# Reading the interface between a minibinder and a nucleotidyltransferase domain

The target is a nucleotidyltransferase domain-containing protein. Its site combines helices, strands and loops, with hydrophobic side chains lying near acidic and basic ones. The binder is a helical miniprotein of 66 residues.

Target sequence: MAGRSARSRLDPVVVDFARRLAGALRLERLILFGSRARGDHLLTSDYDFIIVSPDFEGQPFVQRGLALYDLWEGDAEFDALCYTPAEFERKRRQLGIVQSAVNEGIEVELDRGQRHNRP

Starting binder sequence: MKLSKEELEKIIIEAIEKMKGSENAEILASEGFDFLEEAAKNPEVARRLLKMIRFLMKDDELRKKQ

The predicted pose of the binder on its target:
Amino acid sequence: MAGRSARSRLDPVVVDFARRLAGALRLERLILFGSRARGDHLLTSDYDFIIVSPDFEGQPFVQRGLALYDLWEGDAEFDALCYTPAEFERKRRQLGIVQSAVNEGIEVELDRGQRHNRP
Amino acid sequence: MKLSKEELEKIIIEAIEKMKGSENAEILASEGFDFLEEAAKNPEVARRLLKMIRFLMKDDELRKKQ
Repeated sequence: MAGRSARSRLDPVVVDFARRLAGALRLERLILFGSRARGDHLLTSDYDFIIVSPDFEGQPFVQRGLALYDLWEGDAEFDALCYTPAEFERKRRQLGIVQSAVNEGIEVELDRGQRHNRP
Repeated sequence: MKLSKEELEKIIIEAIEKMKGSENAEILASEGFDFLEEAAKNPEVARRLLKMIRFLMKDDELRKKQ
């Protein structure tokens, strides 16, 4: 019983989104939070993400997520709060949504050990 | 849900005032109004903007109350 975890049951659409994000930007962290992470969601509930990338530097905060909708393949909507690594590290040390997402969300595993674009 | 440009503008202004003095208020003040025309015409854009505003307000409230 204890050997099974919620992270092994990630929605395939989330796994696909992570792969597409990693191909489009330097993806450092992807965290699913909200009802989809808690498991008390409806079929129509949004997917809520924290997305961390150095590529957001210099981009207006409100605009960062708009370019990412083309990468999303899910039937339900997604929303994202997009931060640079420096912003993320600062926000996670403060009370707020980022800290809550780090503590209670599901961090989507990235292929960090390989760090290459070949199979 | 469809909101007029004036209703969306009011929501943004009220959010900025509630978060006055915070980083999140500055973000909305500098950027939030850029999307009014598009959001007034496209309910999907409006929903995304409102969702972001709610996250920023909740983030600010959590910081201030705890």

All structures and binding effects described here are predicted rather than measured. Each mutant makes one change to the binder and is compared with the running best, initially the starting design.

## Along the binder's third helix

The first mutant, Met52→Gln, replaces a side chain resting against the target's Phe61 and Val62. The change is computed to be neutral and is not kept. Glutamine hydrogen-bonds to the backbone of target Ala80, which may offset the lost hydrophobic contact.

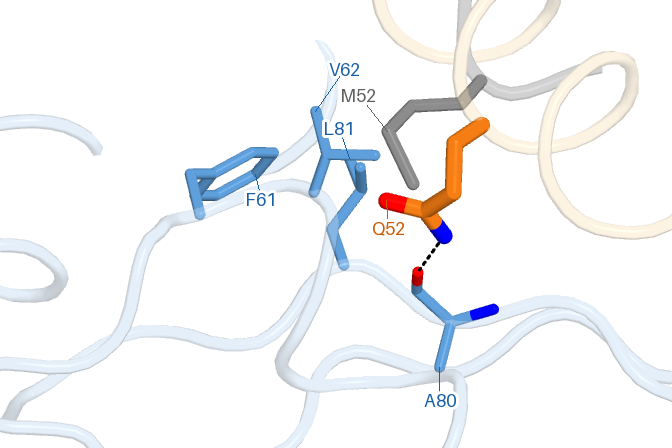
Met52→Gln near Phe61, Val62, Ala80 and Leu81, with the old side chain gray, the new one orange and target residues blue. Here and below, any dashes link polar atoms that lie close in one sampled model; some don't hold up in repeat predictions, and the text doesn't count them.

Arg48→Gln alters a residue that lies against target Tyr69. The calculation finds little difference, so arginine stays. Glutamine touches target Leu66 instead, apparently an even exchange.

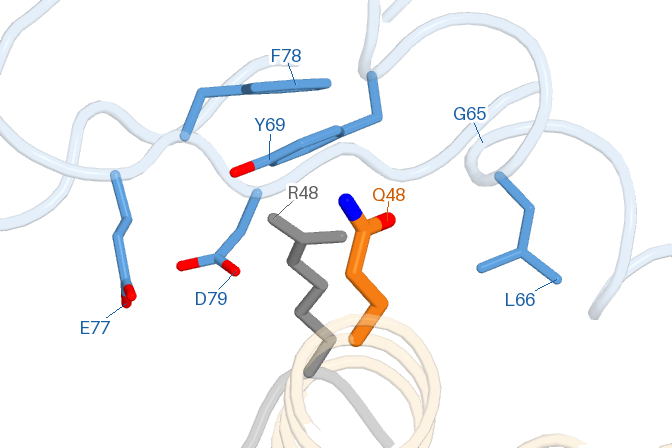
Arg48→Gln with target Gly65, Leu66 and Tyr69.

Arg63 only grazes target Leu95, and Arg63→Gln is likewise computed to be neutral. Glutamine brushes target Lys91, Gln94, Leu95 and Gly96, while binder Glu23 loses its salt bridge to Lys91. That bridge seems dispensable, and the running best stands.

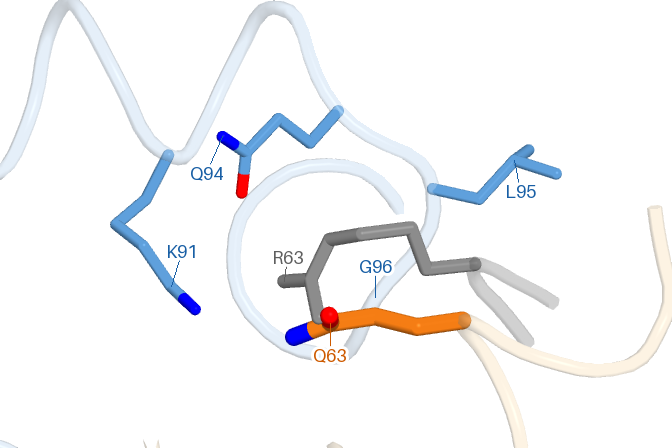
Arg63→Gln with target Lys91, Gln94, Leu95 and Gly96.

Glu44→Asp shortens a side chain with no persistent target contact. The calculation is indifferent, and the change is dropped. Aspartate also stays clear of the target, which probably explains the result.

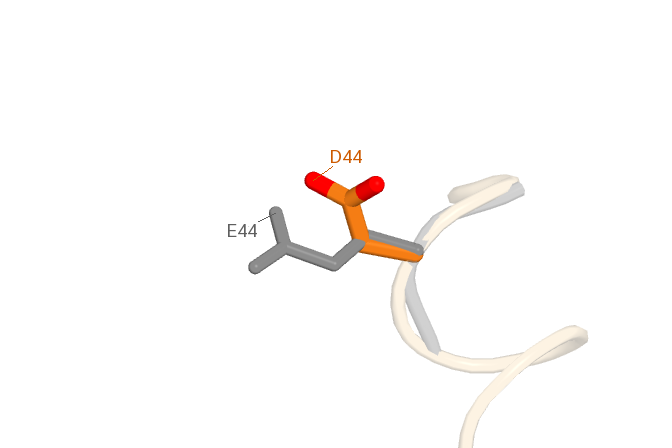
Glu44→Asp, with the old binder laid onto the new pose and no target residue close enough to draw.

## Contacts around target Val62 and Ile97

In the binder's second helix, Glu31 lies against target Pro60, Phe61 and Val62 and hydrogen-bonds to the backbone of the latter two. Glu31→Ala is disfavored by the calculation and discarded. Alanine merely skims Pro60 and Val62, so the cost likely reflects the loss of both packing and hydrogen bonds.

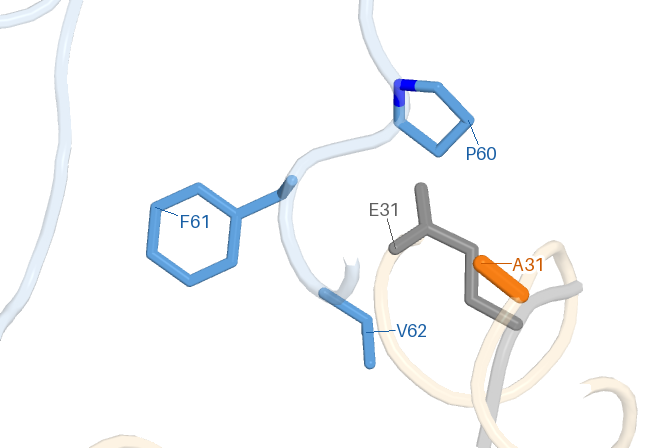
Glu31→Ala with target Pro60, Phe61 and Val62.

Asp59→Ser changes a third-helix residue that touches target Ile97 and hydrogen-bonds to its backbone. This mutant is computed to be unfavorable, so aspartate remains. Serine keeps the contact but loses the bond, perhaps because it is too short to reach.

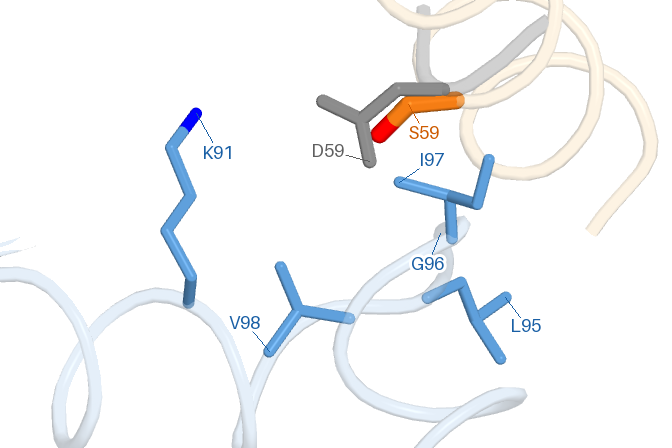
Asp59→Ser with target Gly96, Ile97 and Val98.

Phe35→Tyr adds a hydroxyl to a second-helix ring that sits on target Val62, Gln63 and Leu66. The predicted effect is negligible, and the running best is unchanged. Tyrosine covers the same residues, and its hydroxyl appears to add nothing.

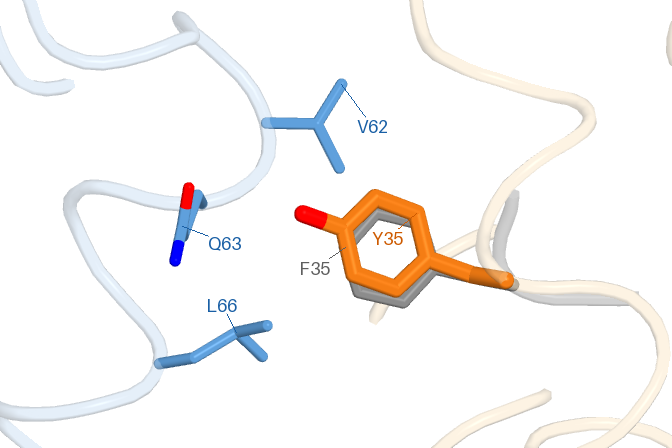
Phe35→Tyr with target Val62, Gln63 and Leu66.

Late in the third helix, Leu62 covers target Gly96 and Ile97. The calculation disfavors Leu62→Asn, which is set aside. Asparagine retains only Gly96, and binder Glu23 loses its bridge to target Lys91. Since that bridge also vanished in the neutral Arg63→Gln mutant, the missing hydrophobic contact with Ile97 is the likelier cause.

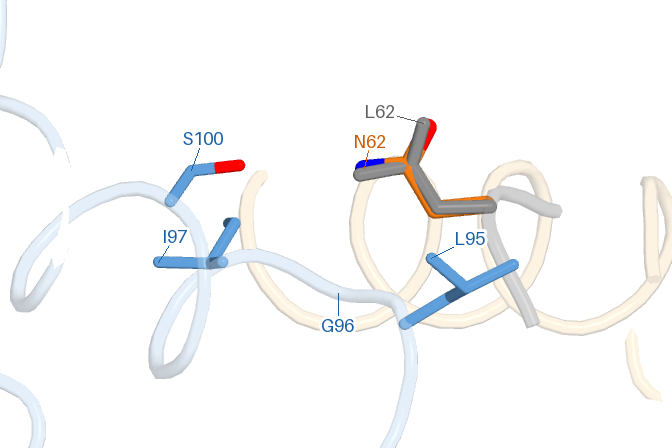
Leu62→Asn with target Leu95, Gly96, Ile97 and Ser100.

## The target's strands and their surroundings

Phe55→Arg replaces a third-helix ring that contacts target Phe33, Asp48, Asp79, Leu81 and Ile97. It is computed to be neutral and is not adopted. Arginine keeps the hydrophobic contacts and forms salt bridges with both aspartates. Its long stem and charged tip suit this mixed surface, though the bridges may only repay the cost of shedding water.

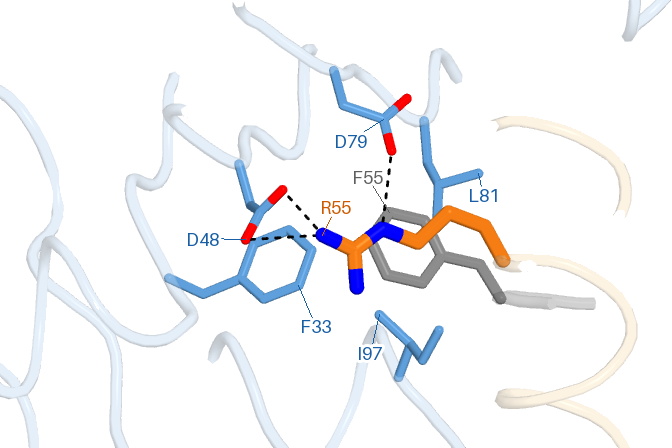
Phe55→Arg with target Phe33, Asp48, Asp79, Leu81 and Ile97.

The neighboring Leu56 makes glancing contact with target Phe61. Leu56→Val leaves the prediction about level, and leucine stays. Valine grazes target Phe61 and Leu81, so neither side chain seems to contribute much in this setting.

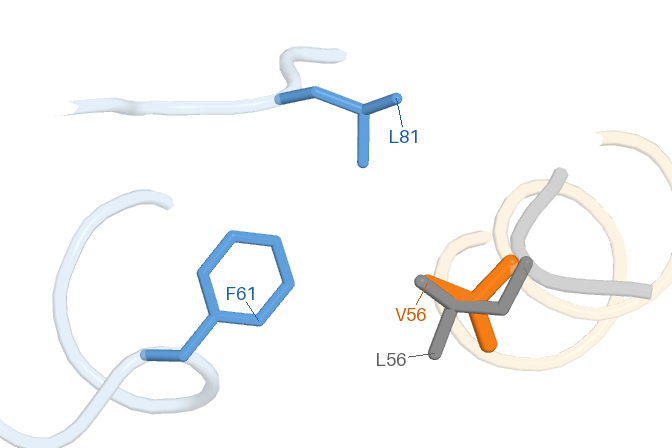
Leu56→Val with target Phe61 and Leu81.

Glu31→Gln removes the charge from the residue that packs against target Pro60, Phe61 and Val62 and bonds to the backbone there. The calculation shows no preference, so glutamate is retained. Glutamine preserves all these interactions. Taken with the alanine mutant, this suggests that reach and hydrogen bonding matter more than charge.

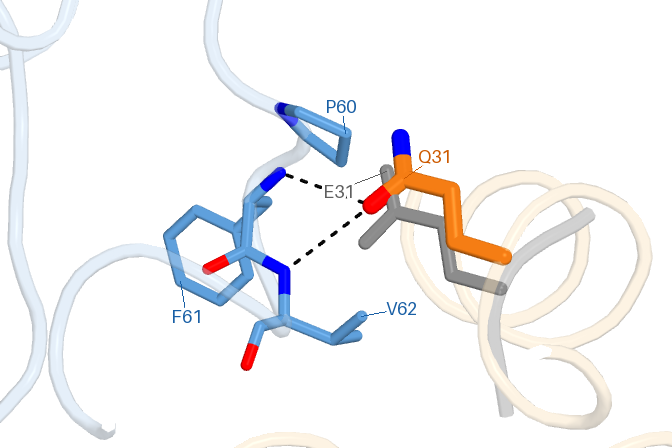
Glu31→Gln with target Pro60, Phe61 and Val62.

Lys58→Pro alters a third-helix residue that leans on target Ile97. The change is computed to be unfavorable and is dropped. The mutant cannot be placed reliably on the target, so its contacts are unknown. Proline lacks a backbone NH and may distort the helix that supplies much of the interface.

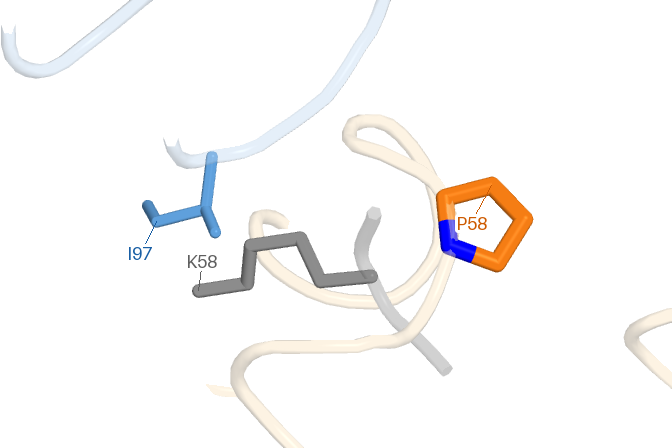
Lys58→Pro with target Ile97.

Lys51, in the same helix, forms salt bridges with target Asp46 and Asp79 and also lies against Asp79. The charge reversal Lys51→Glu is computed to be neutral, leaving the running best in place. Glutamate still touches Asp79 and puts negative charge near both aspartates. The contacts do not explain why this is tolerated.

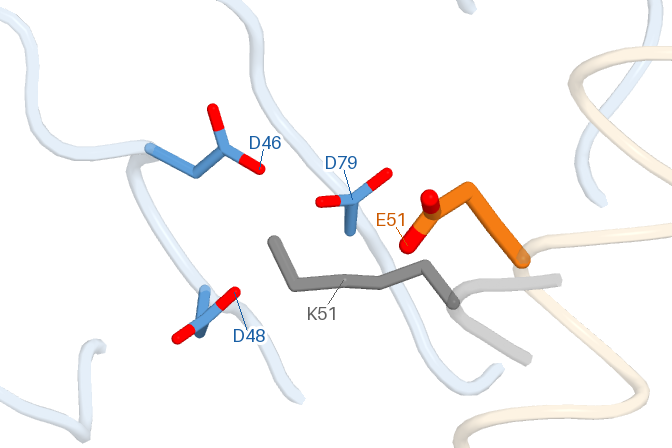
Lys51→Glu with target Asp46, Asp48 and Asp79.

Phe55→Tyr revisits the ring among target Phe33, Asp48, Asp79, Leu81 and Ile97. The calculation neither favors nor disfavors it, and phenylalanine stays. Tyrosine keeps the hydrophobic contacts and hydrogen-bonds to Asp48, while binder Arg63 gains a bond to the backbone of target Leu95. As with arginine at position 55, added polar interactions seem to bring no net gain.

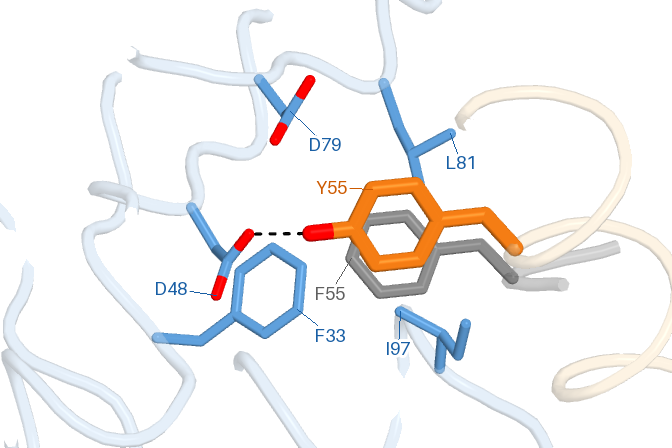
Phe55→Tyr with target Phe33, Asp48, Asp79, Leu81 and Ile97.

## The target helix from Phe61 to Tyr69

Phe35→Leu replaces the ring on target Val62, Gln63 and Leu66 with a smaller, branched side chain. The change is computed to be favorable, and this mutant becomes the running best. Leucine touches Val62 and Gln63 but no longer Leu66. The contacts alone do not account for the gain, although leucine may fit more easily than either aromatic ring.

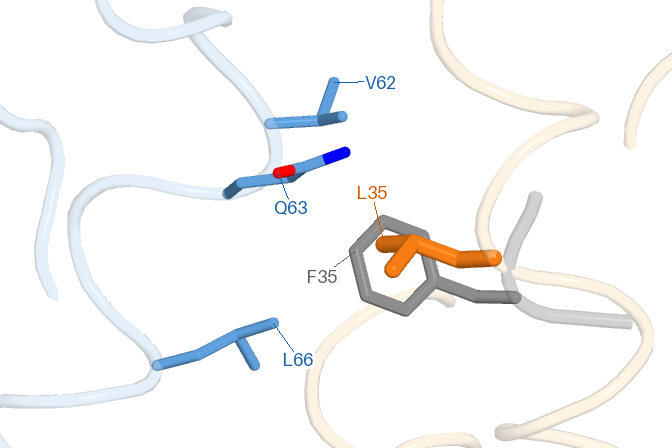
Phe35→Leu with target Val62, Gln63 and Leu66.

In this Leu35 background, Met52 contacts target Phe61, Val62 and Leu81. Met52→Glu is disfavored by the calculation and is not kept. Glutamate only brushes those residues and Ala80. Elsewhere, binder Glu44 comes near the like-charged target Glu77, and binder Arg48 gains a salt bridge with target Asp79. Because the similarly shaped glutamine was tolerated earlier, negative charge in hydrophobic surroundings is a plausible cause.

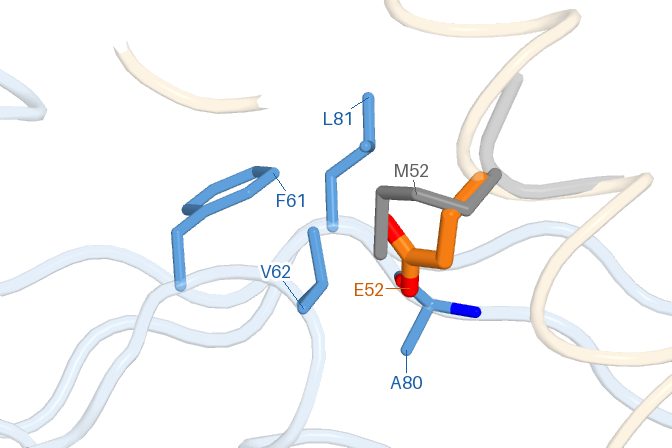
Met52→Glu with target Phe61, Val62, Ala80 and Leu81.

Arg48→His changes a residue that now rests on target Leu66 and Tyr69. The calculation favors it, and it joins Leu35 in the running best. Histidine packs against target Gly65, Leu66 and Tyr69 and hydrogen-bonds to both Tyr69 and the Val62 backbone. Binder Arg54 also gains a salt bridge with target Asp79, while binder Met52 loses contact with target Phe61. The compact polar ring probably combines packing and hydrogen bonding in a way that arginine and glutamine did not.

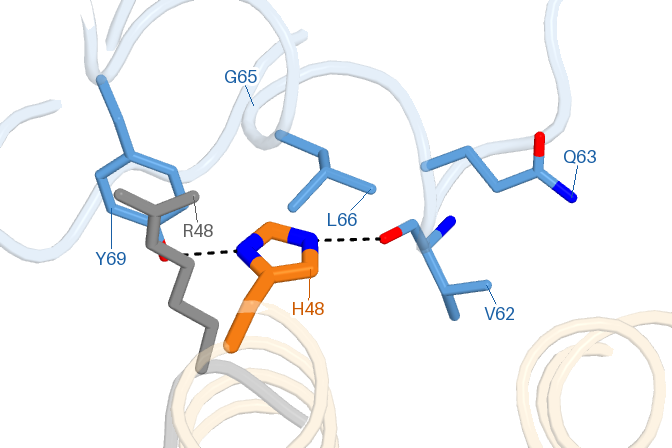
Arg48→His with target Val62, Gly65, Leu66 and Tyr69.

## The assembled interface

The best design overall carries Phe35→Leu/Arg48→His. It is computed to be far more favorable than the starting design, and its interface is predicted with confidence.

Final binder sequence: MKLSKEELEKIIIEAIEKMKGSENAEILASEGFDLLEEAAKNPEVARHLLKMIRFLMKDDELRKKQ

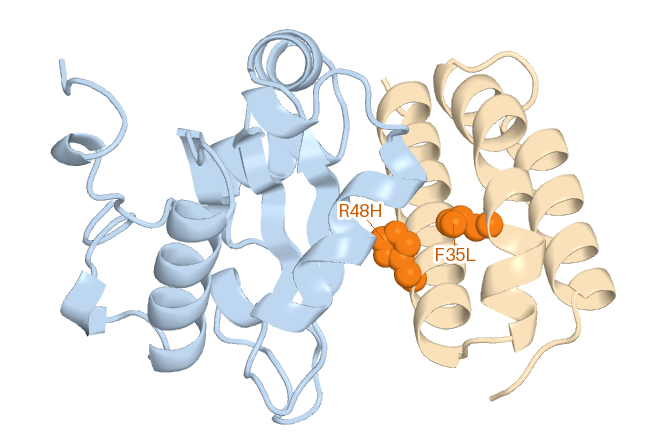
The final complex, with the target pale blue, the binder pale orange, and the side chains of Leu35 and His48 as orange spheres.

Along the target helix, the predictions favor leucine over an aromatic ring at binder position 35, beside target Gln63, and histidine at 48, where it packs and hydrogen-bonds. Binder position 31 does best with glutamate or glutamine reaching the backbone of target Phe61 and Val62. Position 52 accepts uncharged methionine or glutamine.

Around target Ile97, the predictions favor a backbone hydrogen bond from binder Asp59 and hydrophobic cover from binder Leu62. Binder position 55 accepts phenylalanine, tyrosine or arginine, all large enough to contact target Phe33, Leu81 and Ile97. The salt bridges of binder Lys51, and that between binder Glu23 and target Lys91, appear less important.

The binder changes to avoid, according to the calculation, are shortening the hydrogen-bonding side chains at 31 and 59, placing a small polar residue at 62, introducing negative charge at 52, and putting proline into the third helix at 58.